Q: The target is a bacterial nuclear transport factor 2 family protein.

Target sequence: MQTTRDLTAIGETVHTYFEGMHLGDTARLRQAFHPQAFLFGYFNDAFCHDSLDAWMREVESTPKPAENGEPFDMRIVATDVTGRVATVKVAALYLGLRFTDYLTLAQFGERWQIVNKAYHHD

Starting binder sequence: SYAYILESPSPEEFLRRYREGARRAFLRGDESGLRELLAIGRSVPDEETRRAAFAAYALGYKLARREQ

The predicted pose of the binder on its target:
Amino acid sequence: MQTTRDLTAIGETVHTYFEGMHLGDTARLRQAFHPQAFLFGYFNDAFCHDSLDAWMREVESTPKPAENGEPFDMRIVATDVTGRVATVKVAALYLGLRFTDYLTLAQFGERWQIVNKAYHHD
Amino acid sequence: SYAYILESPSPEEFLRRYREGARRAFLRGDESGLRELLAIGRSVPDEETRRAAFAAYALGYKLARREQ
């Protein structure tokens, strides 16, 4: 059914995002995200708002979690799909912090990409 | 030089100094200082403090960008 195929494709995109984060791999991150995607949220109580390009520069400038002994601990908490849009709630260990992400995805042909990430850490 | 960060009396003071050092190094475009800070962070033996240092480095970047 269409919803099952959509959930599989969304899961693949989100897993590519997990791998990109853990490896510090901007090529994987650019595969998972739409080029016009934006990221916003709270990091140590500071509100942050970044374009994808700005975030990729940040990733390139920061330590890679996998190279610094950080365990891989990222999972999908919930997925909600309506037509060609979806939201995915993520729980992720990243840079020593426990993040909650709310990802918004949209379908482009048969491909799902993240168009927005909202984040908060504990 | 950021060697003074290694002389911090507590993990809390270490992380505060580390974040401030990263902020200043990013603001000034101090590439050698950033490399030194990364080496300092990787040298931390306590896993929890080491991961917090990586977060502090990233926060320093964000704070410096907002000041420009």

A: All structures and binding outcomes here are computational predictions, and none has been measured.

Q: What happens when the binder's leucine 59 changes to aspartate?

A: Leu59, on helix 4, rests against the target's Phe43 and Asn44. The substitution is predicted to be deleterious, so the starting design remains the baseline, the best design so far. No reliable bound arrangement emerges, probably because a short, charged side chain is a poor partner for an aromatic ring.

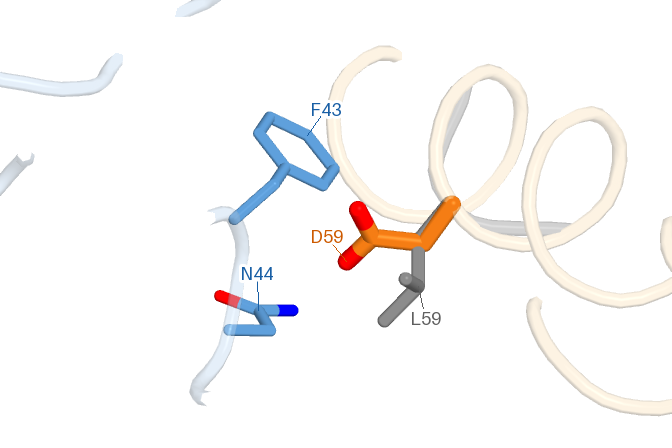
Leucine 59 to aspartate, overlaid on the baseline pose, with the old side chain gray, the new one orange, and target Phe43 and Asn44 blue. These views use one predicted model apiece and draw its polar contacts as dashes; the discussion ignores those that don't recur across predictions.

Q: How about lysine 62 to phenylalanine, on the same helix?

A: Lys62 touches target Phe43 and forms a salt bridge with target Glu58. This variant scores below the baseline and is dropped. Its placement is uncertain, but phenylalanine cannot pair with a carboxylate, and that loss may outweigh any aromatic packing it offers.

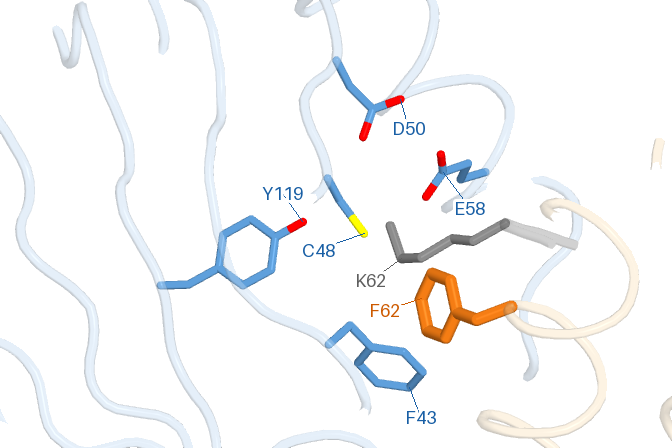
Lysine 62 to phenylalanine, with target Phe43, Cys48, Asp50, Glu58 and Tyr119.

Q: What does alanine 55 to aspartate do?

A: Ala55, also on helix 4, sits against target Leu97. With aspartate the design is less likely to bind, by the model, and alanine stays. The complex is poorly defined; presumably it is costly to strip water from a charge beside a leucine.

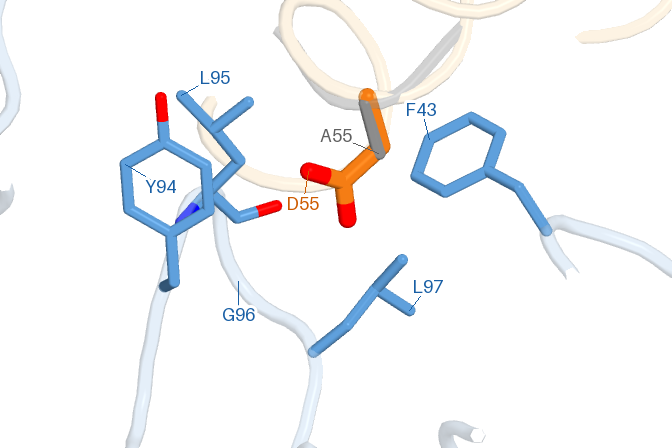
Alanine 55 to aspartate, overlaid on the baseline pose near target Leu95, Gly96 and Leu97.

Q: And arginine 24 to glutamate, on helix 2?

A: Arg24 has no consistent contact with the target. Even so, the substitution ranks worse and is set aside, yielding no dependable pose. The contacts do not explain this result.

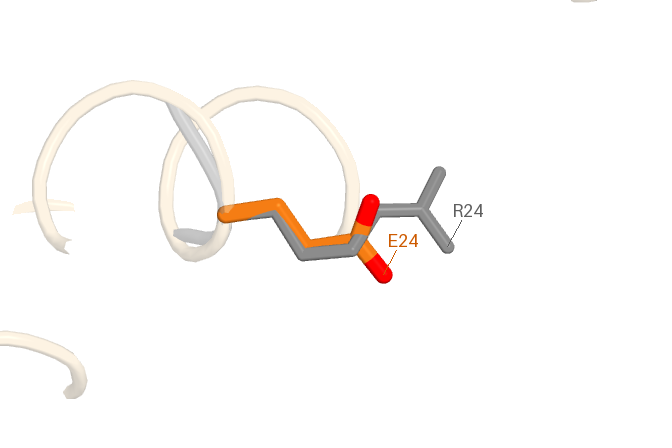
Arginine 24 to glutamate, overlaid on the baseline pose, with no target residue near enough to draw.

Q: On helix 3, how does leucine 38 to histidine fare?

A: Leu38 lies against target Pro63. Histidine is predicted to diminish binding, so leucine is retained. The model cannot place this variant with confidence. A proline ring offers a nonpolar surface, which likely suits leucine better than a polar imidazole.

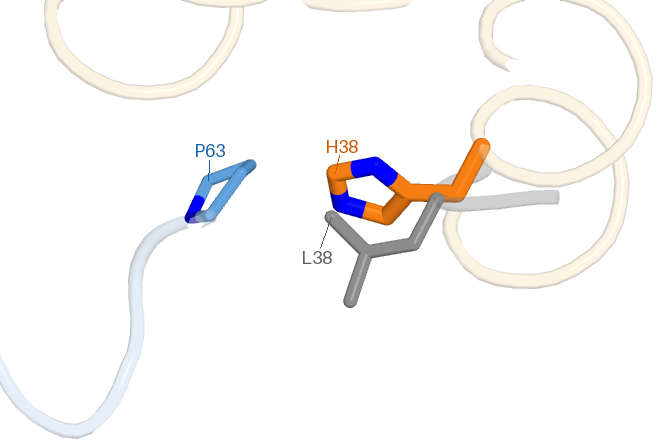
Leucine 38 to histidine, overlaid on the baseline pose beside target Pro63.

Q: What if the step is alanine 55 to glutamate?

A: This again replaces the methyl group that meets target Leu97. The result scores below the baseline and is discarded. With no trustworthy pose the reason is an inference: glutamate reaches farther than aspartate but still brings bulk and charge to a nonpolar spot.

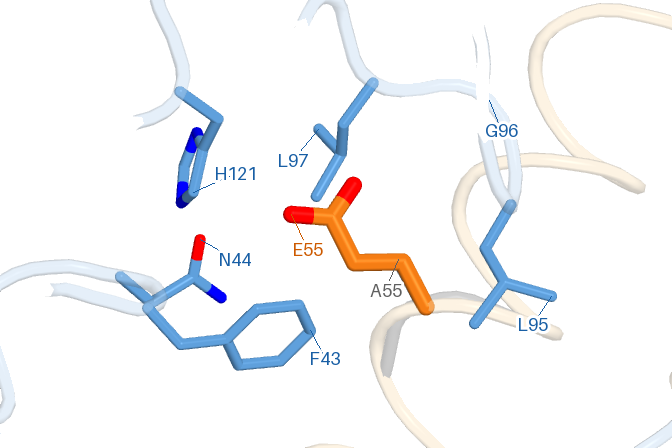
Alanine 55 to glutamate, overlaid on the baseline pose near target Phe43, Leu95 and Leu97.

Q: What comes of alanine 58 to leucine?

A: The binder's Ala58, on helix 4, only grazes the target's Phe43, Thr62 and Leu95. Leucine is predicted to be beneficial, and this design becomes the baseline. Leu58 presses against target Phe43 and Glu58, suggesting that the larger hydrophobic side chain fills space that alanine leaves open.

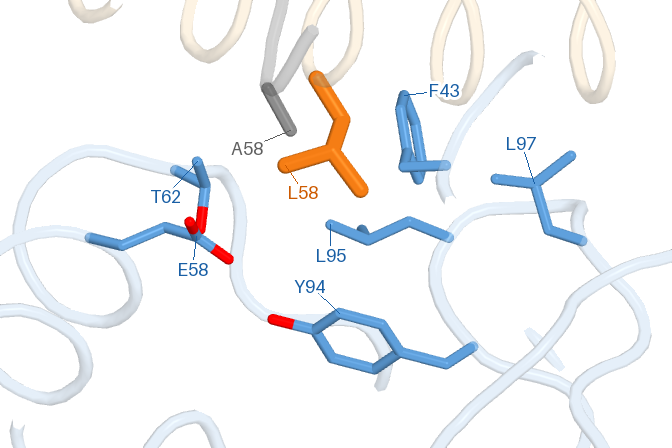
Alanine 58 to leucine, among target Phe43, Glu58, Thr62 and Leu95.

Q: With Leu58 in place, what about alanine 55 to threonine?

A: In this baseline, Ala55 touches target Leu97 and shares a backbone-to-backbone hydrogen bond with target Leu95. Threonine ranks worse and is not kept. It still meets Leu97 and hydrogen bonds to the Leu95 backbone, but binder Arg42 loses a hydrogen bond to target Asn68. The branched side chain may nudge the binder out of position. Together with aspartate and glutamate, it suggests that there is little room here.

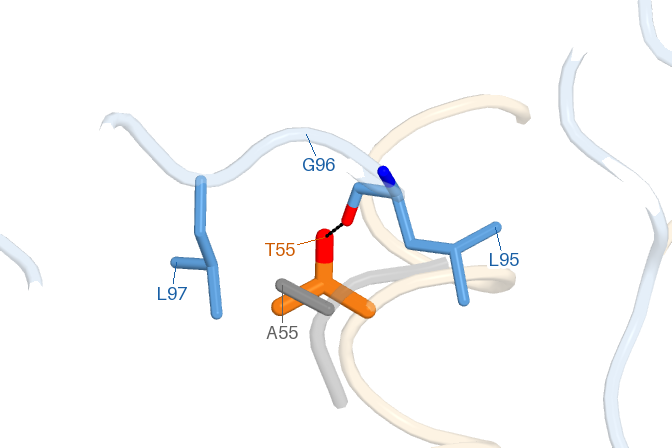
Alanine 55 to threonine, with target Leu95, Gly96 and Leu97.

Q: How does the model treat phenylalanine 26 to leucine?

A: Phe26, on helix 2, just brushes target Ser61. The substitution is predicted to be deleterious, so Phe26 remains. The variant has no well-defined binding position, which so light a contact hardly explains. The ring might help support the binder's own helices.

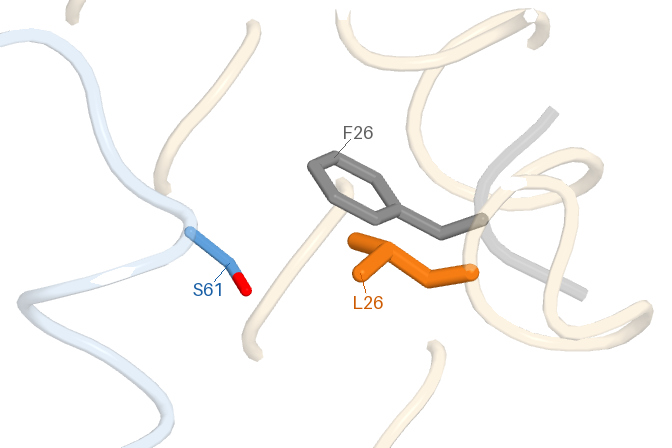
Phenylalanine 26 to leucine, beside target Ser61.

Q: And arginine 65 to histidine?

A: Arg65, near the end of helix 4, makes a salt bridge with target Asp50. Histidine leaves the design less likely to bind, by the model, and is rejected. No firm pose is found. Being shorter and mostly uncharged at neutral pH, histidine probably cannot maintain the ion pair.

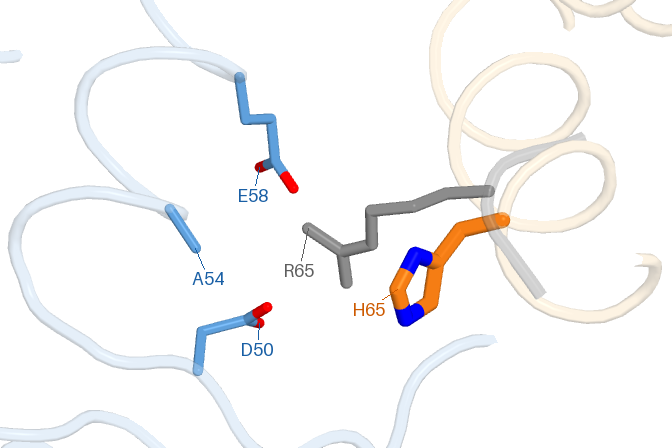
Arginine 65 to histidine, overlaid on the baseline pose near target Asp50, Ala54 and Glu58.

Q: What is the effect of tyrosine 61 to phenylalanine?

A: The binder's Tyr61 lies on helix 4 against the target's Glu58 and Ser61. Phenylalanine scores far below the baseline, so tyrosine stays. Only a hydroxyl is removed, yet the complex becomes uncertain. That group may suit these polar neighbours, though no specific hydrogen bond is seen that would explain so large a drop.

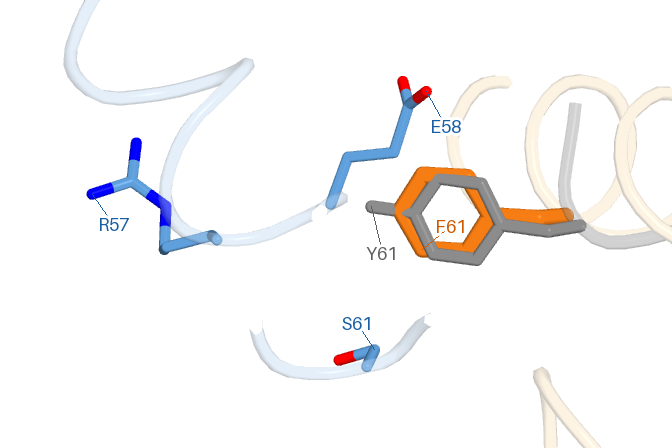
Tyrosine 61 to phenylalanine, with target Arg57, Glu58 and Ser61.

Q: What about leucine 59 to phenylalanine?

A: Leu59 still contacts target Phe43 and Asn44. This step is predicted to be neutral, and the baseline keeps leucine. Phe59 meets the same residues, while binder Leu58 gains contact with target Leu95. Either large hydrophobic side chain seems able to cover this patch.

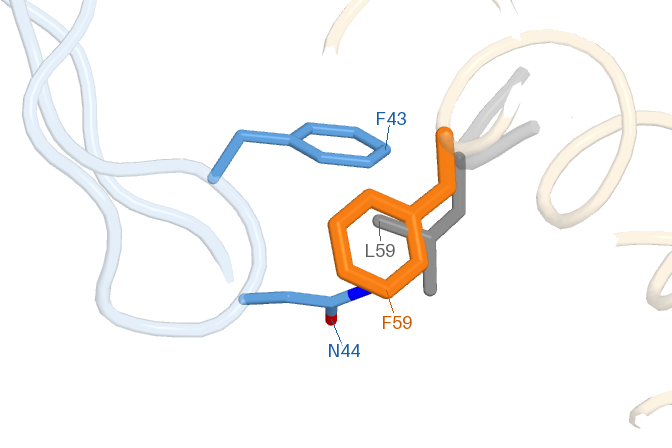
Leucine 59 to phenylalanine, beside target Phe43 and Asn44.

Q: How does lysine 62 to tyrosine compare with the baseline?

A: Lys62 leans on target Phe43 while pairing with target Glu58. Tyrosine ranks far worse and is dropped, with no convincing bound structure. Both aromatic replacements remove the positive charge and add a rigid ring, so the site appears to prefer a flexible cation.

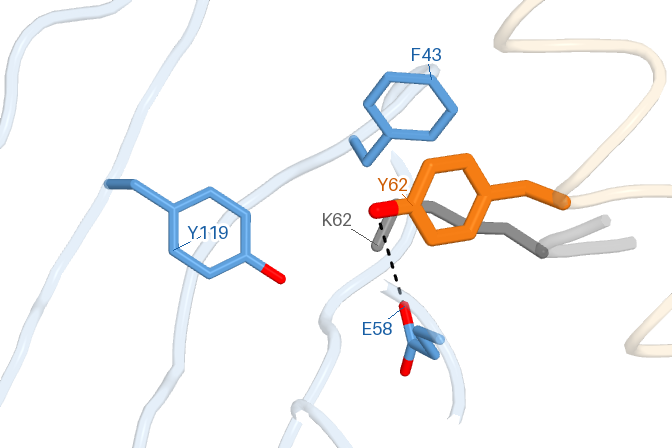
Lysine 62 to tyrosine, with target Phe43, Glu58 and Tyr119.

Q: What follows from leucine 58 to glutamine?

A: Leu58 fits against the target's Phe43 and Glu58. Glutamine is predicted to diminish binding sharply, so leucine is kept. The model finds no secure placement. Since glutamine is similar in size, leucine's advantage over alanine likely depends on being nonpolar as well as larger.

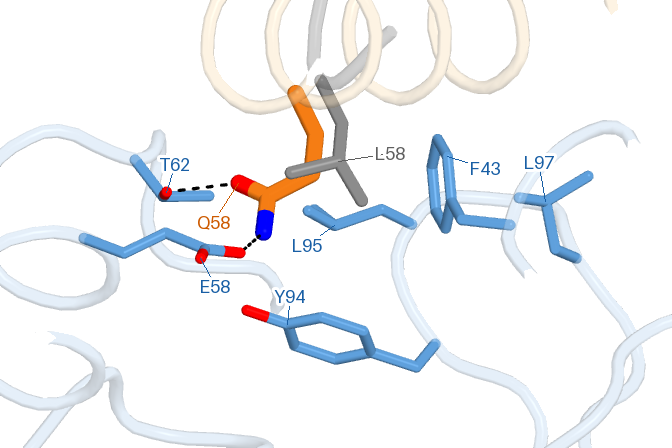
Leucine 58 to glutamine, among target Phe43, Glu58, Thr62 and Leu95.

Q: And next door, leucine 59 to glutamine?

A: The leucine here covers target Phe43 and Asn44. The variant scores below the baseline and is not carried forward. Its contacts cannot be read reliably. An amide could in principle hydrogen bond with Asn44, but hydrophobic contact with Phe43 seems to matter more.

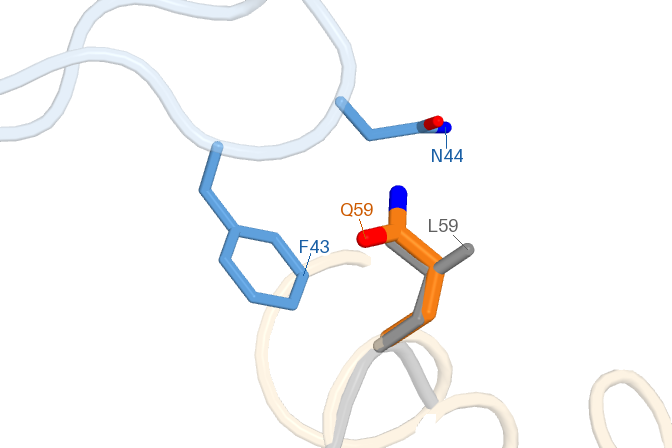
Leucine 59 to glutamine, overlaid on the baseline pose beside target Phe43 and Asn44.

Q: What happens with tyrosine 57 to tryptophan?

A: Tyr57, on helix 4, rests on target Pro63. Tryptophan is predicted to boost binding greatly, and it joins Leu58 in the baseline. Trp57 keeps the proline contact and adds a hydrogen bond to the backbone of target Ser61. Elsewhere, binder Phe26 settles against that serine, binder Arg42 forms a salt bridge with target Glu67, and binder Leu58 reaches target Leu95. The indole offers both a broad face and an NH donor, which may seat the whole interface more snugly.

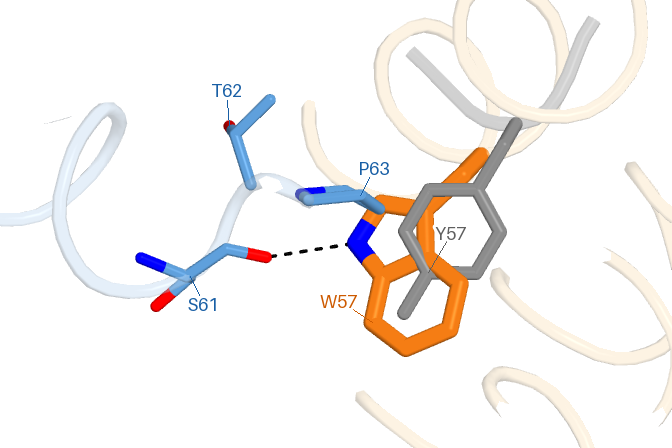
Tyrosine 57 to tryptophan, with target Ser61, Thr62 and Pro63.

Q: On that baseline, how does leucine 59 to lysine do?

A: Leu59 has the same target partners, Phe43 and Asn44. With lysine the design is much less likely to bind, by the model, and the baseline stands. No clear pose results. Lysine has a long hydrocarbon stem, but its charged tip is probably unwelcome here, as aspartate's charge appears to be.

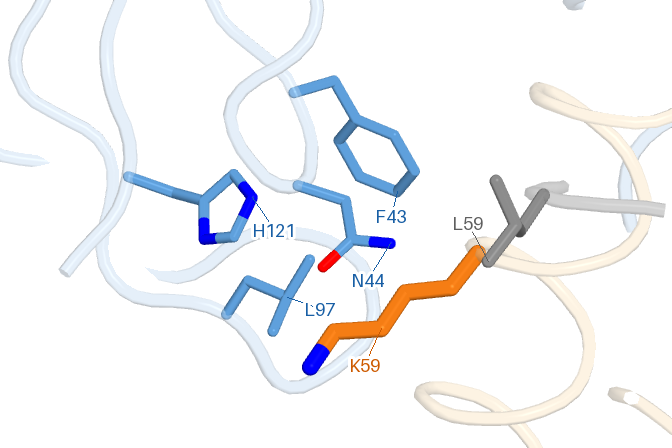
Leucine 59 to lysine, with target Phe43, Asn44, Leu97 and His121.

Q: And leucine 59 to valine?

A: The contact at stake is again with target Phe43 and Asn44. Valine is predicted to be strongly deleterious, so Leu59 stays. The bound arrangement is unresolved. Although nonpolar, valine is shorter than leucine or phenylalanine and less favorable in a helix, so hydrophobicity alone seems insufficient.

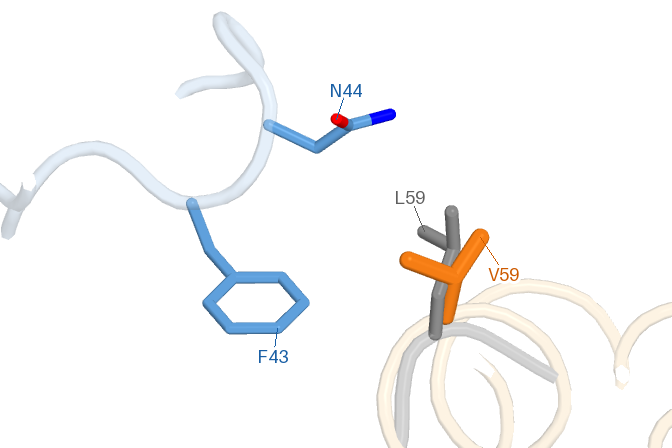
Leucine 59 to valine, overlaid on the baseline pose beside target Phe43 and Asn44.

Q: What does phenylalanine 54 to proline do?

A: Phe54, on helix 4, contacts the target's Pro63 and Asn68. Proline scores above the baseline and is adopted. Pro54 keeps the Pro63 contact and meets target Leu95 instead of Asn68, while binder Arg51 loses its contacts with target Pro71 and Gly96. Proline often disrupts helices, but it lies fairly early in this one, and its compact ring may fit better between Pro63 and Leu95. The contacts only partly explain the gain.

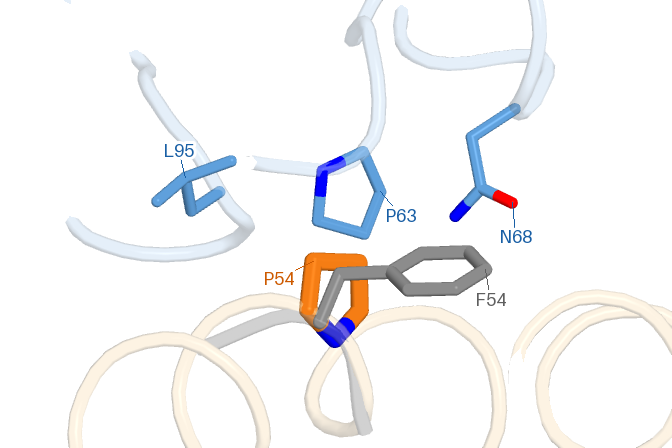
Phenylalanine 54 to proline, with target Pro63, Asn68 and Leu95.

Q: Which design ranks best overall?

A: The one combining alanine 58 to leucine, tyrosine 57 to tryptophan and phenylalanine 54 to proline. It ranks far better than the start, and its interface is predicted with confidence.

Final binder sequence: SYAYILESPSPEEFLRRYREGARRAFLRGDESGLRELLAIGRSVPDEETRRAAPAAWLLGYKLARREQ

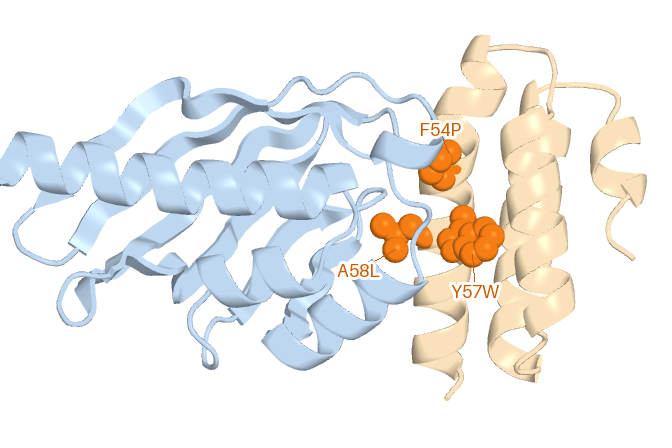
The whole final complex, with the target pale blue, the binder pale orange, and side chains that differ from the start as orange spheres.

Q: So what does this target want from a binder?

A: The predictions favor an interface carried by helix 4, with a hydrophobic centre. Binder position 58 suits leucine, against target Phe43, Glu58 and Leu95. Position 59 suits leucine or phenylalanine, over target Phe43 and Asn44. Compact residues do best just before these: alanine at 55 against target Leu97, and proline at 54 between target Pro63 and Leu95. Tryptophan at 57 both covers target Pro63 and hydrogen bonds to the backbone of target Ser61.

Around that centre, the model favors tyrosine at binder position 61 and positive charges facing the target's acids: Lys62 with Glu58, and Arg65 with Asp50. Binder Arg42 also pairs with target Glu67, though no substitution tests it. From the neighbouring helices, binder Leu38 and Phe26 add contacts with target Pro63 and Ser61, respectively.

The predictions disfavor glutamine at binder position 58; polar, charged or short branched residues at 59; acids or threonine at 55; and rings in place of the charges at 62 and 65. They also argue against removing the Tyr61 hydroxyl, and against histidine at 38, leucine at 26 or glutamate at 24, even though that last position has no steady contact with the target.